Biochemist: What surface does this nanobody cover on its target, a lipocalin family protein from Spirosoma?

The target sequence is: MKNLLLSVALLLTLVVGCHSDDSIGPASLLYKRWHVFQTRGVNDSTWAVYDADAYYDTEYRPDGTLIYRRNGILTSVPCCSSSRFERNGVIIQYIDFLSGCPYTKCGANSPATITILSTNLLELQIGNQLTQYTPAQ

The starting nanobody, numbered sequentially along its chain, is: QVQLQESGGGLVQSGGSLRLSCAASRNIFIFSAMGWYRQAPGNQRELVASISSDGITDYVDSVKGRFTISRDIAENTVYLQMNSLNPEDTAVYYCKGQLSGEGFNFDYWGKGTQVTVSS

In silico complex, binder last:
């Protein structure tokens, strides 16, 4: 009886002792095609699901290149978007920001913070906005 | 799918007024900007007026003082009040919603509404 309870307690402590930050996985998980899914303000309780006219994804390549696709077909870099990125820990800096397009207002080029990175979910925060992405199909 | 539907176009005499409406199928707060564009035959589509998510407006010089962009967030609708119309304002008018996020930027377009100004 006493030895069985010690064995159960030891198993429970080992499970707890193997704790890791499940929010941020290995850096290599970033390097795939990500489909934009939903967004919210950090102080909001509900998500607004993106319902675009086509299936869009952004690919982060290990060489620092951003690739854009519409319905699986490569496109040029959209206005107010970047062609490159640099990653430093959980911070993504966007580089070669395309602006100055006719009659298009761009917001500031701000870095993103990775708040979730897993096999099935990428979450980025820029300012007070959170955006979630799923792996592209 | 986000859908934008324009209404309020038509035929009007020079000097007249029209009000265009753009109804969105989703809450318009998701757009970083919304705007009105126009395209006359043989021309490129051009910006007419825009309103940012924080309410900042901008206009092409040829419509300043005559056109007013506004929105009703509760009704998910953007308006273009067009006063003192002249024949050069004749075009198909399109509503645009600009959707921006981290690592993406793309636009939603309505199907357009015809505005014809007779002399």
């Amino acid at each position: 009886m006493k030895n069985l309870l010690l064995s159960v307690a030891l198993l429970l402590t080992l499970v707890v002792g193997c704790h890791s930050d499940d929010s941020i996985g290995p850096a290599s998980l970033l390097y795939k095609r990500w489909h934009v899914f939903q967004t919210r303000g950090v102080n909001d309780s509900t998500w607004a699901v993106y319902d675009a006219d086509a299936y869009y994804d952004t690919e982060y390549r290990p060489d620092g290149t951003l690739i854009y696709r519409r319905n699986g077909i490569l496109t040029s870099v959209p206005c107010c978007s970047s062609s490159r990125f640099e990653r430093n820990g959980v911070i993504i800096q966007y580089i070669d920001f395309l602006s100055g397009c006719p009659y298009t207002k761009c917001g500031a080029n701000s870095p993103a913070t990775i708040t979730i990175l897993s096999t099935n979910l990428l979450e980025l925060q820029i300012g007070n906005q959170l955006t979630q992405y799923t792996p592209a199909q | 799918q986000v859908q934008l539907q324009e209404s309020g176009g038509g035929l009007v005499q020079s000097g007249g007024s029209l009000r265009l409406s753009c109804a969105a199928s989703r809450n318009i707060f998701i757009f970083s900007a919304m705007g009105w564009y126009r395209q006359a035959p043989g021309n490129q589509r051009e910006l007419v007026a825009s309103i940012s998510s924080d309410g900042i407006t901008d206009y092409v010089d040829s419509v300043k003082g005559r056109f007013t962009i506004s929105r009703d967030i509760a009704e998910n609708t953007v308006y273009l009040q067009m006063n003192s119309l002249n024949p050069e304002d004749t075009a198909v008018y399109y509503c645009k919603g600009q959707l921006s996020g981290e690592g993406f930027n793309f636009d939603y377009w309505g199907k357009g509404t015809q505005v014809t100004v007779s002399s």

Structural biologist: The site spans several strands and their neighbouring loops, though the starting nanobody has no reliable placement. All structures and outcomes here are computed, not measured.

Biochemist: Would the binder swaps T57R in CDR2 and G103T in CDR3 help or hurt the interaction?

Structural biologist: Neither original residue has dependable contacts. The swaps are predicted to hurt. The mutant also lacks a clear placement, so contacts cannot explain why. The start remains the incumbent, our best design so far.

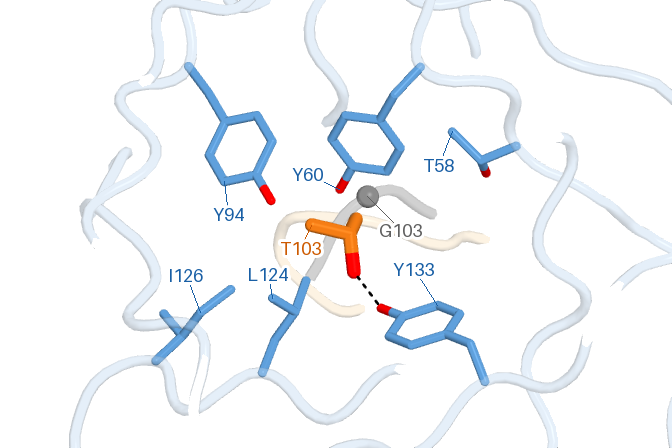
G103T near target T58, Y60 and Y94, with the old side chain gray, the new one orange and target residues blue. Each close-up shows one of several predicted models, with close polar atoms joined by dashes; the discussion ignores those that don't recur across predictions.

Biochemist: Suppose R26M in CDR1 were present, with L99Q and F104N in CDR3. Would this be a poorer binder?

Structural biologist: Their starting contacts are equally uncertain. Yes, a poorer one, by prediction. With no trustworthy pose, the cause stays open.

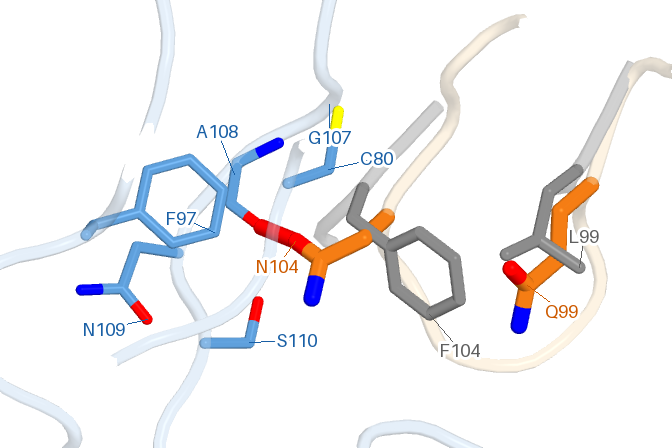
F104N and L99Q near target C80, F97 and N109, with the old binder laid onto the new pose.

Biochemist: What is your best estimate for S32N in CDR1 with Y108M in CDR3: stronger, weaker or preserved binding?

Structural biologist: Again there are no firm starting contacts. Stronger, by this estimate, and this mutant becomes the incumbent. A credible pose emerges: binder N32 rests against target C106 and G107, hydrogen-bonding to the G107 backbone through both its backbone and side chain. Binder M108 grazes target Y50 and D51. The amide may help settle the pose, but neither swap is isolated.

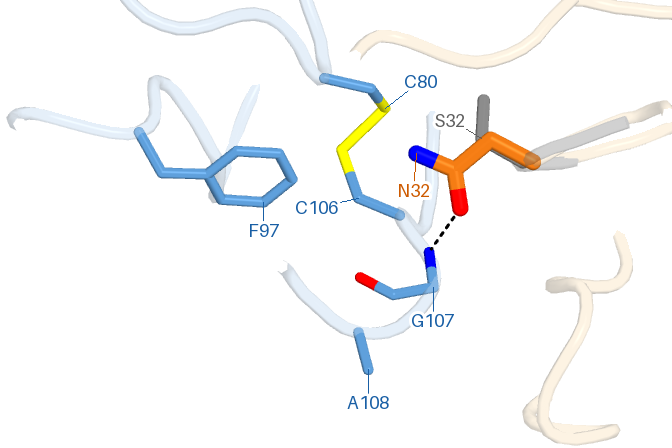
S32N near target C106 and G107, with the old binder laid onto the new pose.

Biochemist: Would leaving I56L with G103E off the panel mean missing a better binder?

Structural biologist: In CDR2, I56 brushes target K105, while the binder's G103 backbone hydrogen-bonds to target T58. No, predicted binding declines sharply, and the pose becomes uncertain. Glutamate may not fit where glycine approaches the strand.

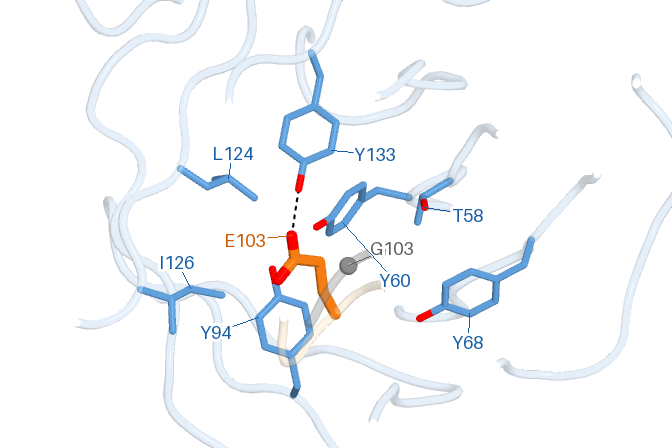
G103E near target T58, Y60 and Y68.

Biochemist: Would F104Y with F106T in CDR3 tighten or loosen the grip?

Structural biologist: Binder F104 lies against target V36 and Y133, and F106 against target V36, Y50, A52 and Y56. The modelled grip loosens greatly, leaving no reliable pose. Both swaps add hydroxyls, which may be costly to bury on this largely hydrophobic patch.

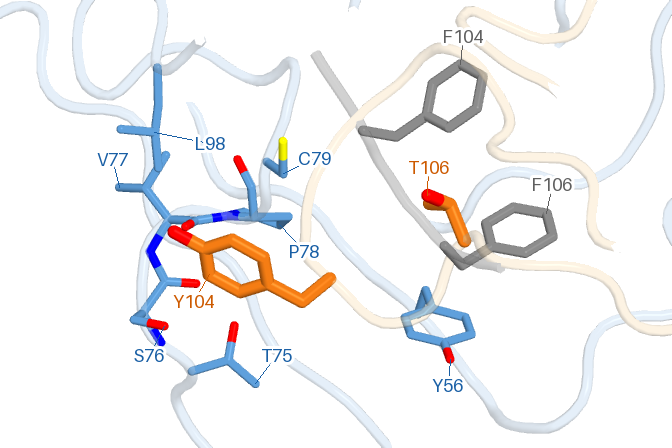
F104Y and F106T near target Y56 and P78, with the mutant laid onto the earlier design's pose.

Biochemist: Could you tell me whether S50A, S100M and N105Y together improve affinity?

Structural biologist: In CDR2, S50 skims target Y103 and K105. In CDR3, S100 grazes target C80 and N105 sits on target P78. No, predicted affinity drops steeply. No convincing pose remains, perhaps because the larger CDR3 side chains crowd that target loop.

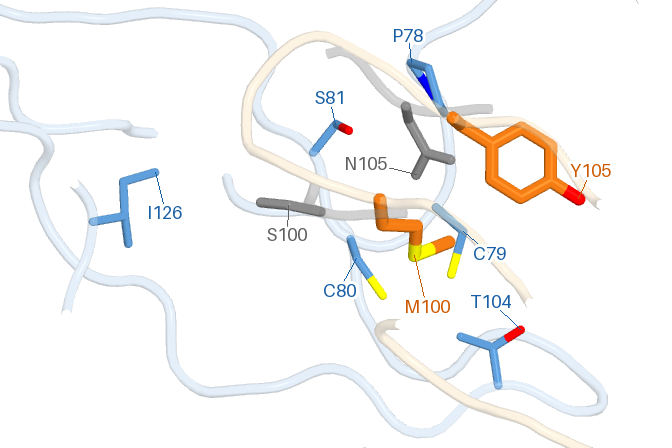
N105Y and S100M near target P78, C79 and C80.

Biochemist: Would S53Y, D58N and L99P help or hurt?

Structural biologist: In CDR2, S53 lightly touches target G107 and A108, and D58 meets target K105. Binder L99 leans on target Y50. They hurt, the prediction says, and the placement becomes doubtful. Proline may distort CDR3, or losing the charge beside the lysine may matter.

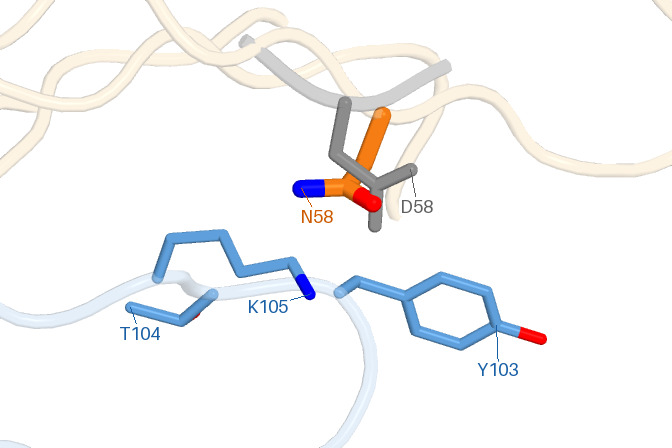
D58N near target Y103, T104 and K105.

Biochemist: Suppose D58H, N105S and F106L were present. Would binding be poorer?

Structural biologist: The old residues touch, respectively, target K105, P78 and the hydrophobic patch around Y50. No, it is predicted to be far better, making this the incumbent. Binder H58 rests on and hydrogen-bonds to target Y103, while S105 and L106 keep their predecessors' partners.

Elsewhere, binder V2 gains a backbone hydrogen bond with target D51, binder S100 bonds to the target's C79 backbone, and binder D54 meets target K105. Some contacts go, including binder N32's side-chain bond to target G107. Smaller CDR3 side chains may let the nanobody seat better, though the swaps share the credit.

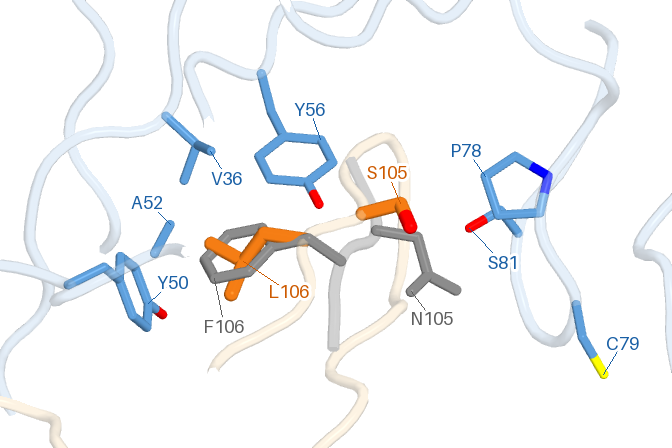
F106L and N105S near target V36, Y50, Y56 and P78.

Biochemist: By your estimate, does S52M with G101A strengthen, weaken or preserve binding?

Structural biologist: In CDR2, S52 contacts target T104. In CDR3, the G101 backbone hydrogen-bonds to target S81. Binding is preserved, by this estimate, so the incumbent stays. Methionine spreads across target Y103, T104 and K105, alanine keeps the backbone bond, and binder Q98 bonds to target T104. The extra contacts bring no evident benefit.

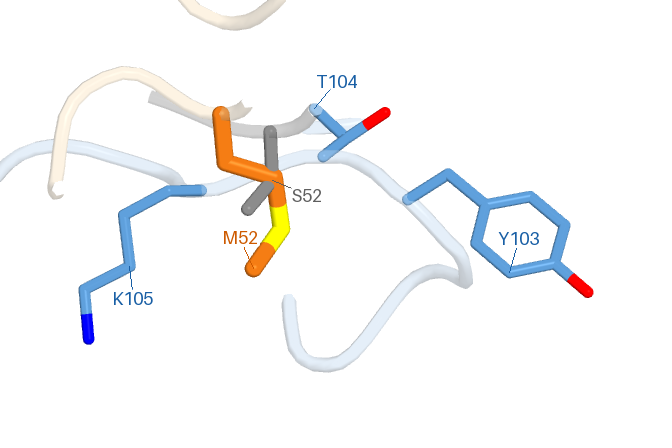
S52M near target Y103, T104 and K105.

Biochemist: If I skip the mutant with S53K, S105K and D107Q, do I miss a better binder?

Structural biologist: Binder S53 now hydrogen-bonds to the target's K105 backbone, and binder S105 sits on target P78. In CDR3, D107 bonds through its backbone to target D53 and Y56, despite D53's like charge nearby. No, computed binding declines heavily.

Binder K53 has no stable contact, although the new lysine at 105 touches target Y56 and P78. Binder Q107 still bonds to target D53 and Y56, but binder S100 loses its bond to target C79. Such losses may outweigh any relief of charge repulsion.

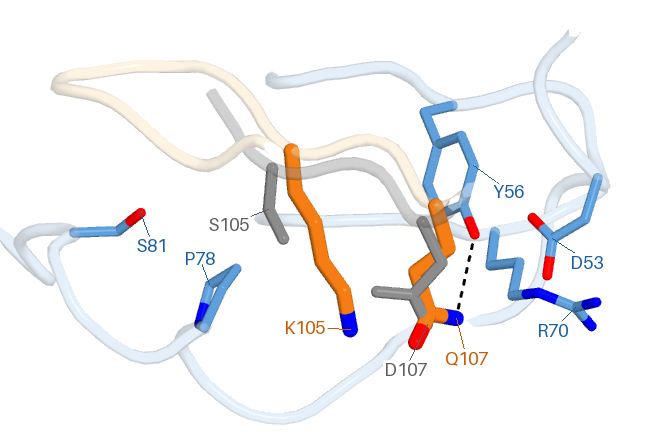
D107Q and S105K near target D53, Y56 and P78.

Biochemist: Would I56S, S105N and M108Y tighten or loosen the grip?

Structural biologist: Binder I56 has no lasting contact, S105 meets target P78, and M108 lies against target D51. They loosen it greatly in the prediction, with no dependable pose. Two swaps restore starting residues, suggesting that binder S105, M108 or both contribute.

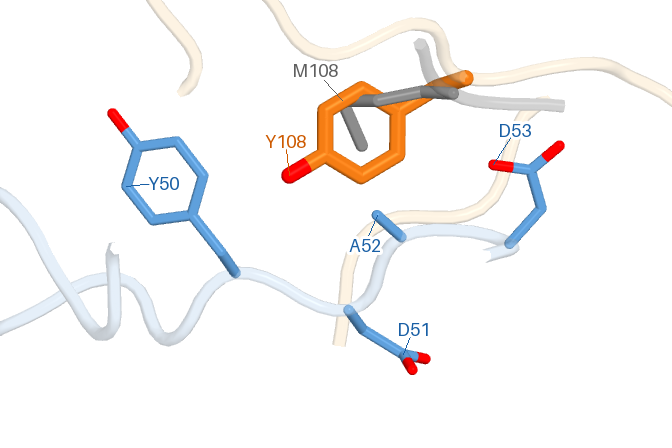
M108Y near target Y50, D51 and D53.

Biochemist: Does A33V in CDR1 with G101E improve affinity?

Structural biologist: Binder A33 grazes target Y103 and T104, and G101 has its backbone bond to target S81. Yes, predicted affinity improves, giving a new incumbent. Valine keeps the same light touch, and glutamate only brushes target C80 and S81. Binder F104 gains contact with target Y50, while binder E102 stops resting on target S110. These small changes do not clearly explain the gain.

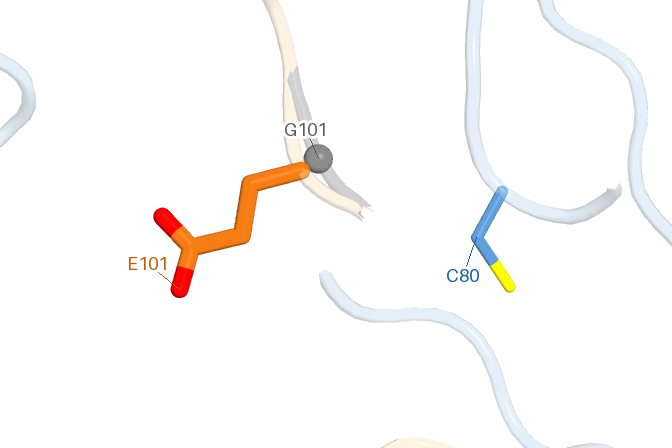
G101E near target C80.

Biochemist: Would H58D with L106G help or hurt?

Structural biologist: Binder H58 rests on target Y103, and L106 on target Y50, A52 and Y56. They are predicted to hurt badly. Aspartate touches target Y103 and K105, but glycine scarcely reaches target Y56. The pose shifts, and framework residues V2 and Q3 lose their hold on target D51. Removing leucine probably leaves the hydrophobic patch unfilled.

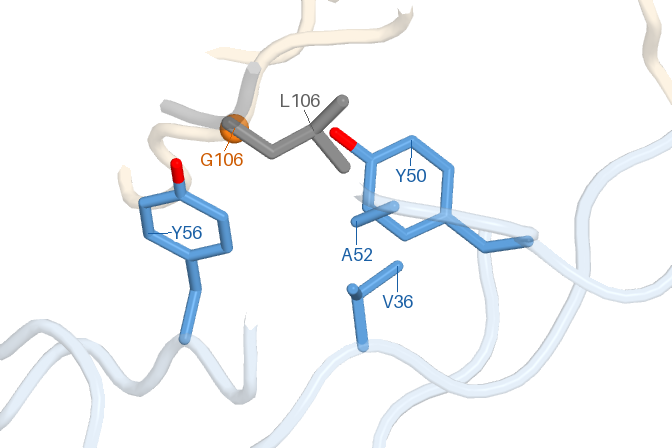
L106G near target V36, Y50, A52 and Y56.

Biochemist: Suppose M34L in CDR1 and Q98L in CDR3 were present. Would the binder be poorer?

Structural biologist: Binder M34 has no persistent target contact, and Q98 just reaches target C79. No, it is expected to be better, and it becomes the incumbent. Binder L34 still lacks a steady partner, and L98 grazes target T104. Hydrogen bonds appear from binder S100 to target S81, and from the binder's E102 backbone to target Y68 and S82. The benefit may be indirect, through the shape of CDR3.

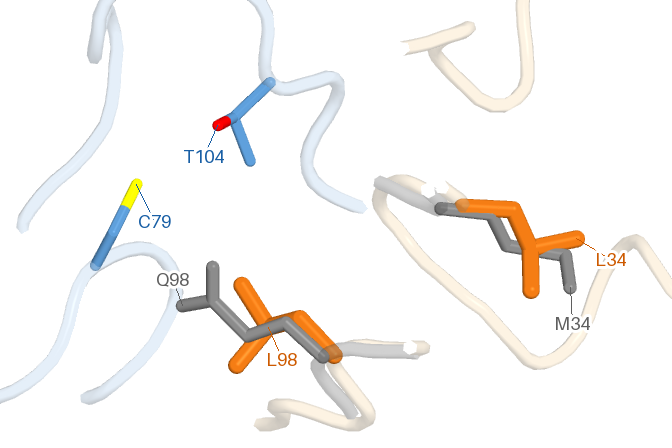
Q98L and M34L near target C79 and T104.

Biochemist: Would you estimate that E102Y with M108N strengthens, weakens or preserves binding?

Structural biologist: Besides those backbone bonds, binder E102 nestles against target Y94, F97 and N109 and hydrogen-bonds to the target's S110 backbone. Binder M108 touches target D51. The pair weakens it greatly, by this estimate, and the pose is unresolved. Tyrosine may be unable to reproduce glutamate's fit and bonding.

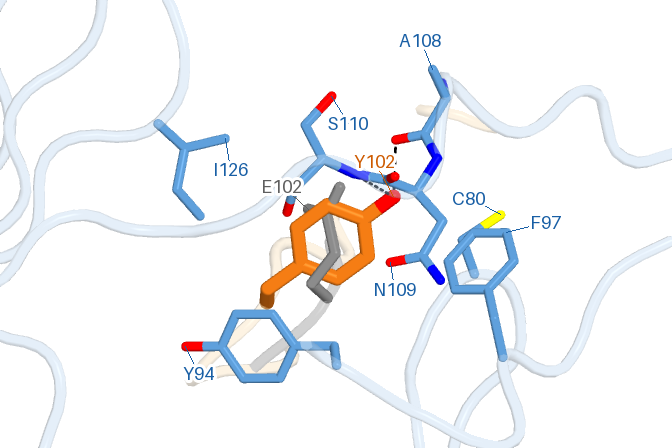
E102Y near target Y94, F97, N109 and S110.

Biochemist: Would omitting E102S with G103S mean missing a better binder?

Structural biologist: Binder E102 holds that same network, and the G103 backbone bonds to target T58. No, predicted binding falls a long way. Binder S102 merely brushes target I126, S103 meets target Y94, and S100 loses its bonds to target C79 and S81. Serine seems too short to replace glutamate, and losing glycine may also reshape the loop.

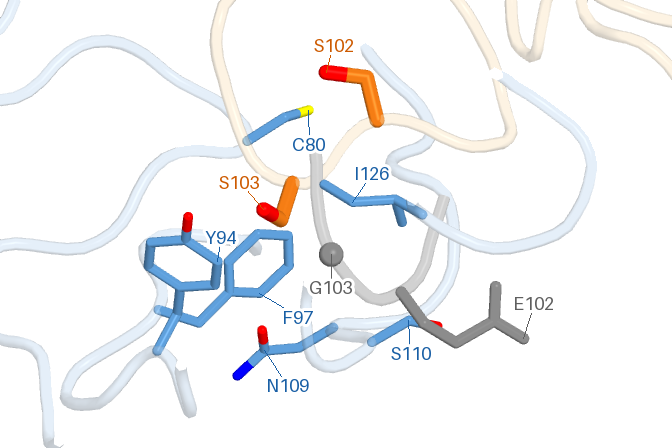
E102S and G103S near target Y94, F97 and I126, with the old binder laid onto the new pose.

Biochemist: Would S100K with L106I tighten or loosen the grip?

Structural biologist: Binder S100 hydrogen-bonds to target C79 and S81, and L106 covers target Y50, A52 and Y56. The computed grip loosens severely, with no credible placement. Lysine may be too long for serine's niche, and isoleucine's branch near the backbone may fit poorly.

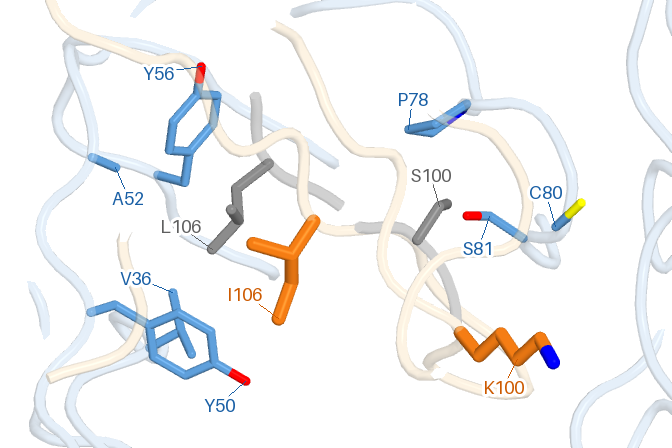
L106I and S100K near target Y50, Y56, C80 and S81.

Biochemist: Which design comes out best overall?

Structural biologist: The incumbent carrying S32N, A33V, M34L, D58H, Q98L, G101E, N105S, F106L and Y108M. It is predicted to bind far better than the start, with a confidently modelled interface.

Its sequence is: QVQLQESGGGLVQSGGSLRLSCAASRNIFIFNVLGWYRQAPGNQRELVASISSDGITHYVDSVKGRFTISRDIAENTVYLQMNSLNPEDTAVYYCKGLLSEEGFSLDMWGKGTQVTVSS

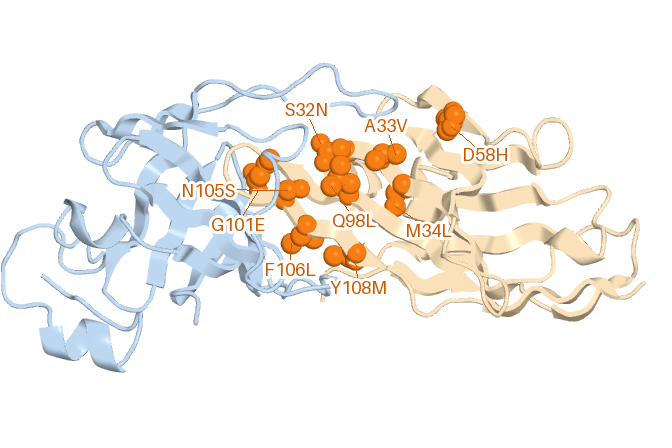
The whole final complex, with the target pale blue, the binder pale orange and side chains that differ from the start as orange spheres.

Biochemist: So what does this target want from a binder?

Structural biologist: The predictions favor an interface carried mainly by CDR3. Hydrophobic L99, F104 and L106 gather around target Y50. Small S100 and S105 fit against the target loop from P78 to S81, E102 reaches the target's S110 backbone, and G103 bonds to target T58.

Around that core, binder N32 offers an amide to the target's K105 backbone, D54 meets that lysine, H58 sets its ring against target Y103, and M108 rests on target D51. Binder D107 and framework V2, Q3 and W109 engage the target stretch from A48 to D53, partly through backbone bonds.

The predictions disfavor long side chains at binder positions 100 and 105, replacing E102 or G103, more polar residues at 104, and glycine, threonine or isoleucine at 106. Since the swaps all come in groups, each of these preferences remains an inference.